Variants of a nanobody designed against ribosomal RNA large subunit methyltransferase H

Target methyltransferase: MLKINIITVGKVKEQYINDGIKEFSKRLSKYVSLKIVELAEEADNATSVDIESNRILAYLEKTKGYTILLDLKGKELDSVELSNKISKLTINYSEISFLIGGSKGINNMVREKCDYSLCFSKFTFPHQLFRLILLEQIYRSICIINNIKYHK

Starting nanobody: EVQLVESGGGVVQPGGSLRLSCAASGFTISDYSMYWYRQAAGIERELIASISKRGSTRYVDSVKGRFTISRDNSENTMYLQMNSLRAEDTGLYYCTAYSLDDDSPGIGGTYYWGQGTLVTVSS

A model of the two together, with the target as the first chain:
């Protein structure tokens, strides 16, 4: 069974977002081993990005497989293209990690550690809502891969 | 009691070299990622180099090729070898140690900070 890690910084405080995350996590659990990791967030100051990035780097040292960074400067994929990428990755990897940095971003040391940079949209989204959007798109990709009626 | 103590700072001419040490007490660095930060006068503190507990190193572009981070777990000490020093390298150098605590949600881990050692590069 494919293992998917969702690595994030900060907590989701809005109930409606937590409810949505719970729903898609439940749907995904039928097809993948899903782990959502919430790394601690720092108060906004000069070293916050580096401290948060060091947490990410330490966590990534414990993971295996392929790491996809969610980044506005990354390559844009549509849902079919993302599903195809995930499908091809499962040929050589049993574990895929998706990384969402903190609201303040990440440093270049994290960027260099990641295998691929993905941009969902050039729109700016609230960090917490973006986590839900990512889970929905992973579920959509799984549905496309397994011929489950969800994607039109 | 947990401490990180930096040493090896001093005054050096441009092009010179210094070796900083970060000695840990009260914990064993073998389970920790280690980092060097620097802070020039009037500027915010910046991360410049990292070494993982497994020995993987990373540097910011401004020090790549000139600085080398290393660790000696048997001496419980981290080092920063600084070569080809420039005036803009002047500042207070801090070491830090970080261990990820992944036993619970909201994973933060433990950060330890040293008090800093001053490096002055002057012509």

The site centered on the target's helical residues from T47 to K62, the strand at V37 to L39, and a patch around M109. The binder's framework met the early part of that helical stretch, while CDR3 reached across to the strand. Numbering is sequential along each chain and follows no antibody scheme. All structures and binding changes were computed from predicted interfaces, and none was measured.

In trial 1, L100S/I107Y was predicted to weaken the hold on the target. Binder L100 had rested against target A58 and Y59, and binder I107 against target L39. The variant could not be placed reliably. Serine offers little nonpolar surface and tyrosine may crowd the strand, so either swap could have been responsible.

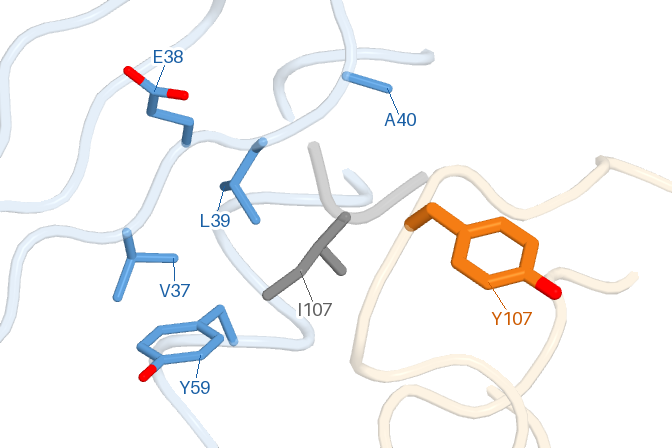
I107Y overlaid on the earlier pose near target L39 and Y59, with the old side chain gray, the new one orange and target residues blue. These views use one predicted model apiece and draw its polar contacts as dashes; the text counts only contacts that most of the models share.

In trial 2, D102L/G108S appeared detrimental to predicted binding. Binder D102 had formed a salt bridge with target K62, and the binder's G108 backbone a hydrogen bond with target R55. No dependable complex emerged, though leucine cannot preserve a charge pair.

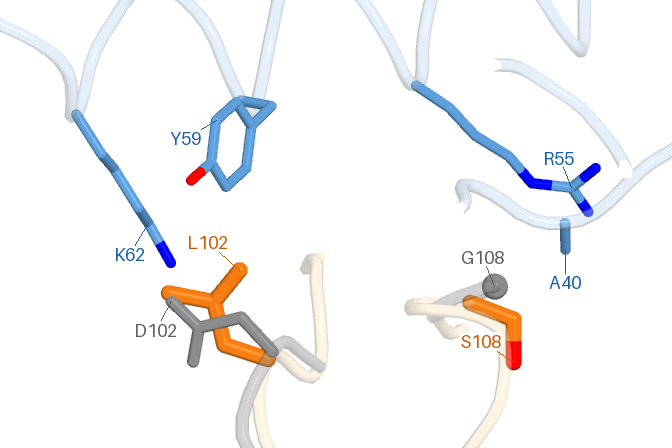
D102L/G108S with target R55, Y59 and K62.

Computed binding by Y98R/L100P, in trial 3, trailed that of the start. Binder Y98 had lain against target R55 and A58, beside binder L100. The new geometry was uncertain, but arginine could repel target R55, and proline could distort CDR3.

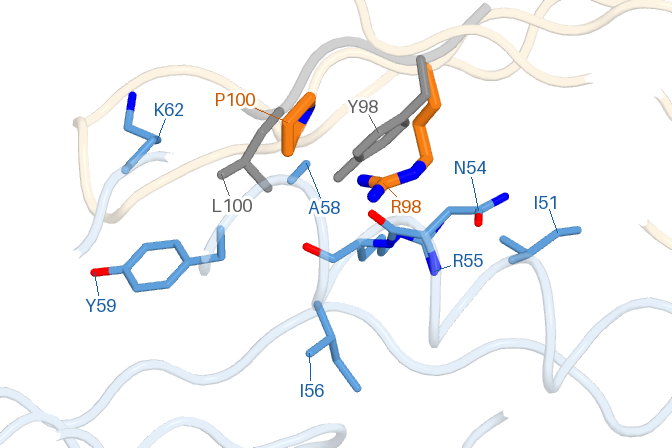
Y98R/L100P overlaid on the earlier pose near target R55, A58 and Y59.

In trial 4, the Y111D variant's affinity was estimated to be lower than the start's. Binder Y111 had covered target I51 and R55 and hydrogen-bonded to that isoleucine's backbone. Although the new contacts were unresolved, a short, charged aspartate seemed a poor substitute for the ring.

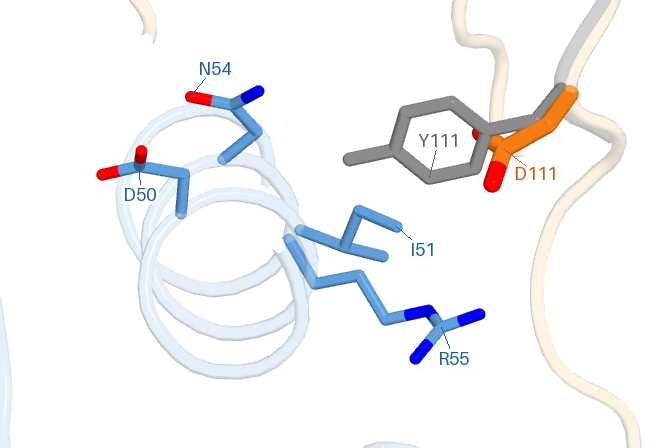
Y111D overlaid on the earlier pose near target I51 and R55.

Given Y35K/Y111L in trial 5, the variant was expected to fall short of the start. The swaps removed two binder rings, one against target N54 and the other against target I51 and R55. No reliable arrangement was found, and the two losses could not be separated.

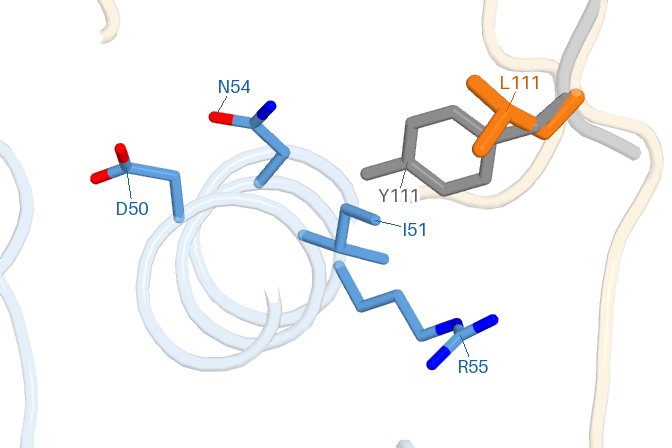
Y111L overlaid on the earlier pose near target I51 and N54.

With S56P/Y111L in trial 6, the target was predicted to be held more weakly. Binder S56 had only grazed target E61, which made the loss of binder Y111 a plausible cause. However, the complex was poorly defined, and proline might also have disturbed CDR2.

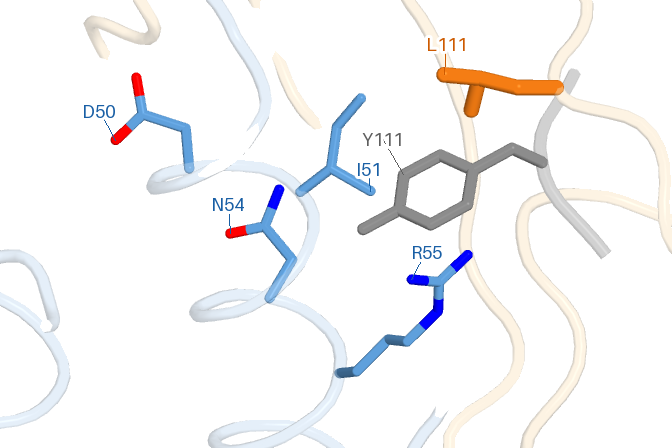
Y111L superimposed on the earlier pose beside target D50, I51 and R55.

In trial 7, S52T/L100F appeared unfavorable for modelled binding. Binder S52 had hydrogen-bonded to target E61, and binder L100 had contacted target A58 and Y59. Both swaps added bulk with similar chemistry, suggesting limited room, but there was no trustworthy structure to confirm it.

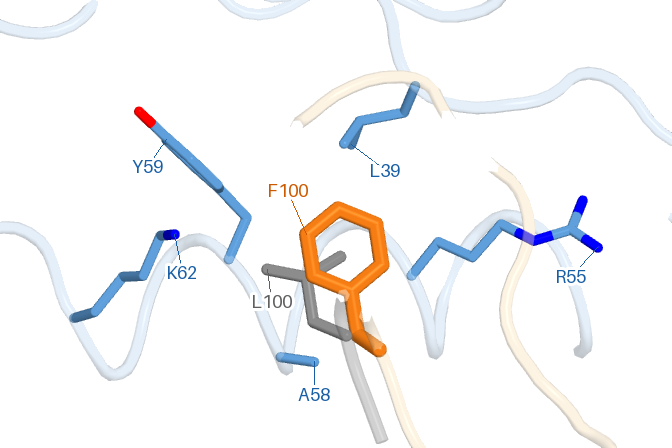
L100F with target A58, Y59 and K62.

Predicted binding by R54D/G108S, in trial 8, lagged behind the start, still the best design so far. Binder R54 had lightly touched target E61, which an aspartate might repel. Uncertain placement left it unclear whether binder S108 kept the backbone bond to target R55.

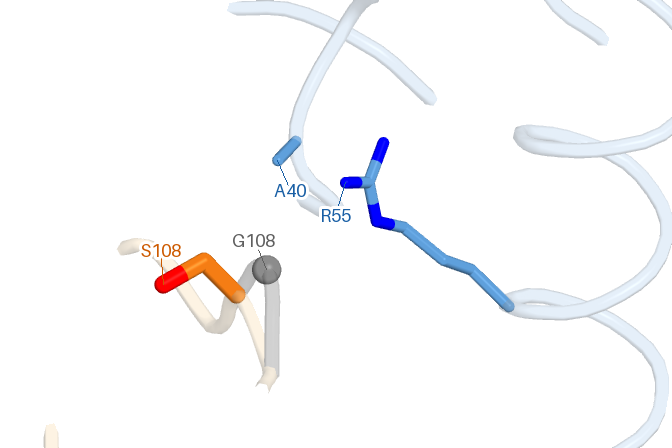
G108S with target A40 and R55.

In trial 9, the G106A/G108S variant's affinity was estimated to be higher than the start's, and both swaps were carried forward. Binder S108 kept the backbone bond to target R55, whereas binder A106 lost glycine's backbone bond to target E38 and only brushed that residue. These contacts did not explain the gain, although replacing two glycines may have stiffened the loop. The effect of G108S evidently could not be read from its earlier pairings.

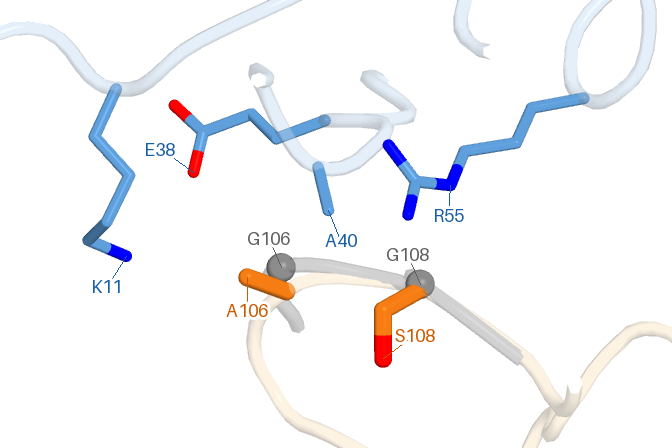
G106A/G108S with target K11, E38 and R55.

Given S33N/S99K in trial 10, the variant was expected to surpass the best design so far, and both swaps were kept. Binder S33 had scarcely reached target A58, while the longer asparagine hydrogen-bonded to target E61. Binder position 99 made no lasting contact before or after. The new bond offered a plausible explanation, but neither swap was tested alone.

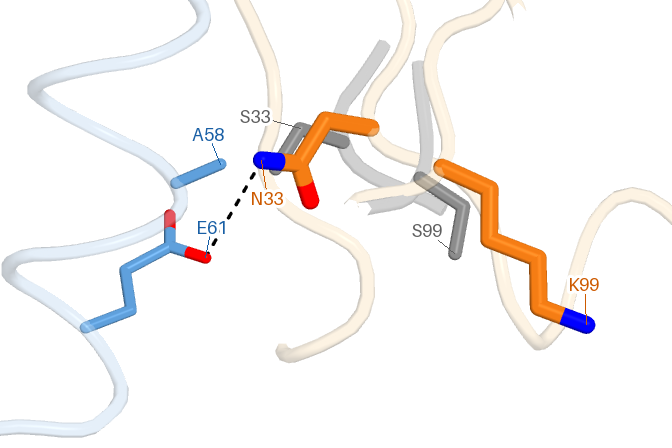
S33N/S99K with target A58 and E61.

With I107K in trial 11, the target was predicted to be held far more weakly. Binder I107 had paired its backbone with target E38 and A40 and set its side chain against target L39 and Y59. The variant had no well-defined placement. A charged lysine probably suited this nonpolar patch poorly.

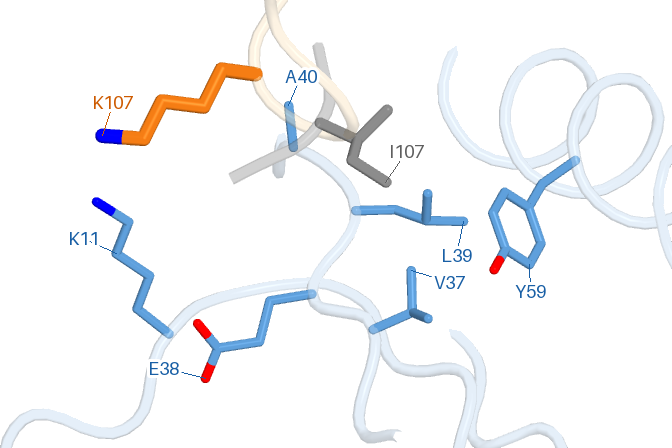
I107K with target E38, L39, A40 and Y59.

In trial 12, A106Y appeared beneficial to predicted binding and was adopted. Binder A106 had only skimmed target K11 and E38. Tyrosine lay against both and against target A40, and hydrogen-bonded to the backbone of target E41. Binder Y98 also gained a hydrogen bond to target R55. The result suggested that this partly polar surface favored a broad ring with a hydroxyl tip.

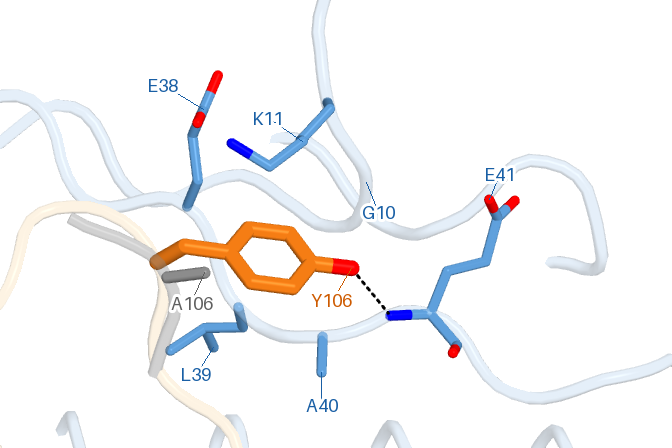
A106Y with target K11, E38, A40 and E41.

Computed binding by L100P/Y106L, in trial 13, fell far behind the best design so far. Binder L100 had contacted target A58, Y59 and K62, and binder Y106 had bonded to target E41. The new interface was unresolved, but leucine lacks the hydroxyl, and proline may have bent the loop away from the helix.

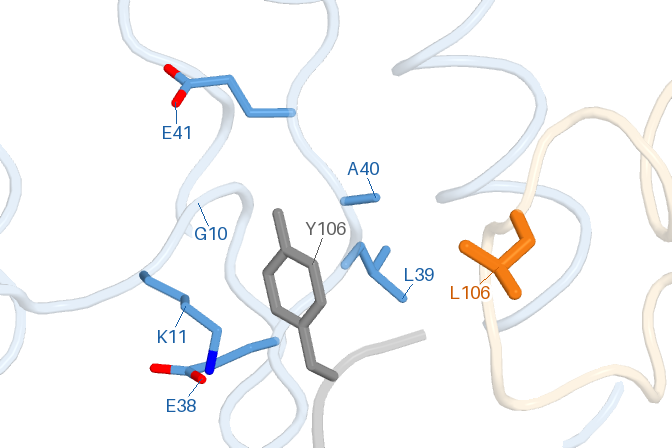
Y106L overlaid on the earlier pose near target K11, E38 and E41.

In trial 14, the D103P/Y106W variant's affinity was estimated to be far lower than that of the best design so far. Binder D103 had made only marginal contact with target K62. Without a reliable complex, the cause remained open: proline could have strained CDR3, or tryptophan could have fitted poorly where tyrosine reached target E41.

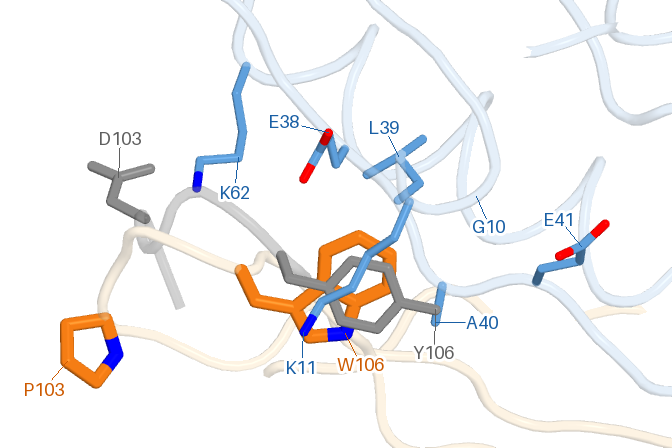
D103P/Y106W with target K11, E38, E41 and K62.

Given L100I/Y111I in trial 15, the variant was expected to fall far short of the best design so far. Binder Y111 by then rested on target I51 and hydrogen-bonded to target N54, a bond that an isoleucine side chain cannot make. Branching nearer the backbone at binder position 100 might also have spoiled the fit against target A58 and Y59. The new contacts could not be established.

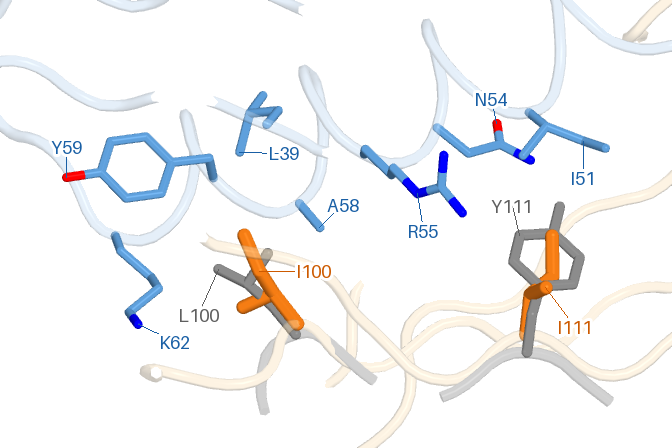
L100I/Y111I with target I51, N54, A58 and Y59.

With S50V/I107Q in trial 16, a much weaker hold on the target was predicted. Binder V50 settled against target M109, which serine had hardly touched. Binder Q107 kept both backbone bonds and the contact with target L39, but lost target Y59. Elsewhere, binder Y37 and R58 lost contact with target T47 and L57 respectively, and binder Y98 lost its hydrogen bond to target R55. New contacts from binder Y111 to target R55 and binder W113 to target I51 apparently did not compensate.

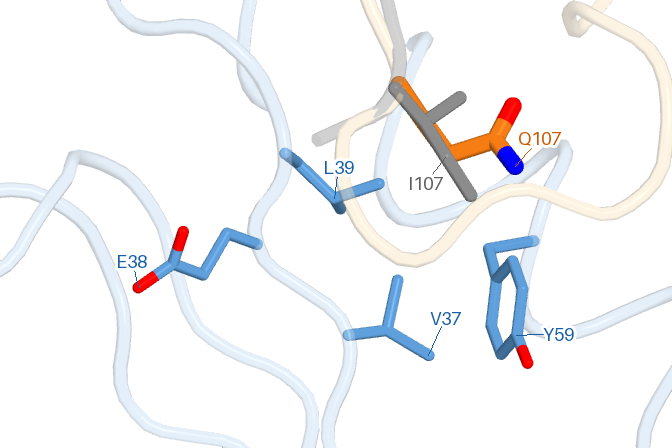
I107Q with target E38, L39 and Y59.

In trial 17, Y106L/T110P appeared strongly detrimental to modelled binding. Binder T110 had no persistent target contact, whereas binder Y106 had spanned target K11, E38, A40 and E41. The variant's position was uncertain. Losing the tyrosine probably mattered, but the accompanying proline again prevented a firm attribution.

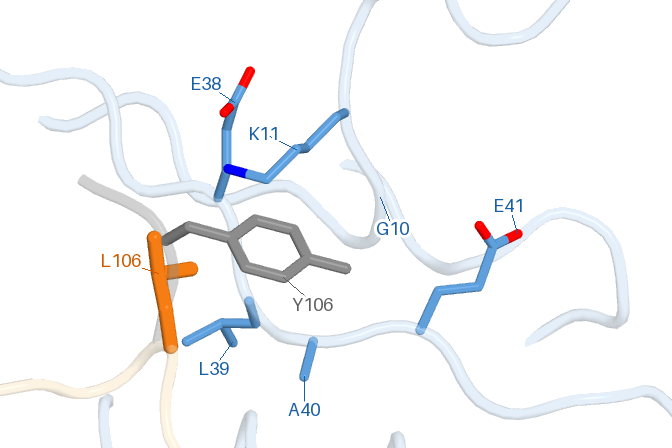
Y106L with target K11, E38, A40 and E41.

Predicted binding by I107T, in trial 18, trailed the best design so far by a wide margin. Binder T107 merely grazed target A40, losing isoleucine's backbone bonds to target E38 and A40 and its contacts with target L39 and Y59. Binder Y37, R58 and Y98 suffered the same losses as in trial 16. The smaller, more polar side chain seemed unable to anchor the loop.

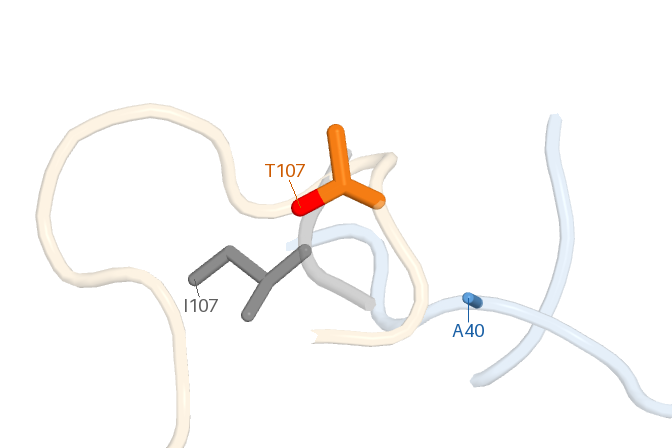
I107T near target A40, with the old binder overlaid on the new pose.

The best design overall came from trial 12. It carried S33N/S99K/G106Y/G108S relative to the start and was predicted to bind far better, with a confidently modelled interface.

Final nanobody: EVQLVESGGGVVQPGGSLRLSCAASGFTISDYNMYWYRQAAGIERELIASISKRGSTRYVDSVKGRFTISRDNSENTMYLQMNSLRAEDTGLYYCTAYKLDDDSPYISGTYYWGQGTLVTVSS

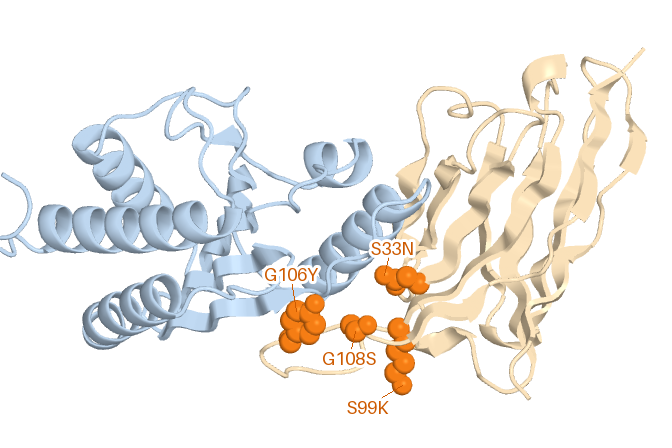
The final complex, with the target pale blue, the binder pale orange and side chains that differ from the start as orange spheres.

The predictions favored a binder whose CDR3 paired its backbone with target E38 and A40, through binder P105 and I107 in the final design. Isoleucine at binder position 107 supplied nonpolar bulk for target L39 and Y59, and tyrosine at 106 added a ring and a hydrogen bond. Along the target's helical face, the preferred binder had leucine at 100 and tyrosines at 98 and 111, supported by Y35, Y37 and L47 and by a salt bridge from binder K64 to target E112. Binder N33, which bonded to target E61, was favored only as part of a pair, as were binder K99 and S108.

The predictions argued most directly against charged or small polar residues at binder position 107 and against aspartate at 111. Every variant that replaced binder L100, Y106 or Y111, or added a proline to CDR3, was also predicted to bind worse, although most of that evidence came from combined swaps.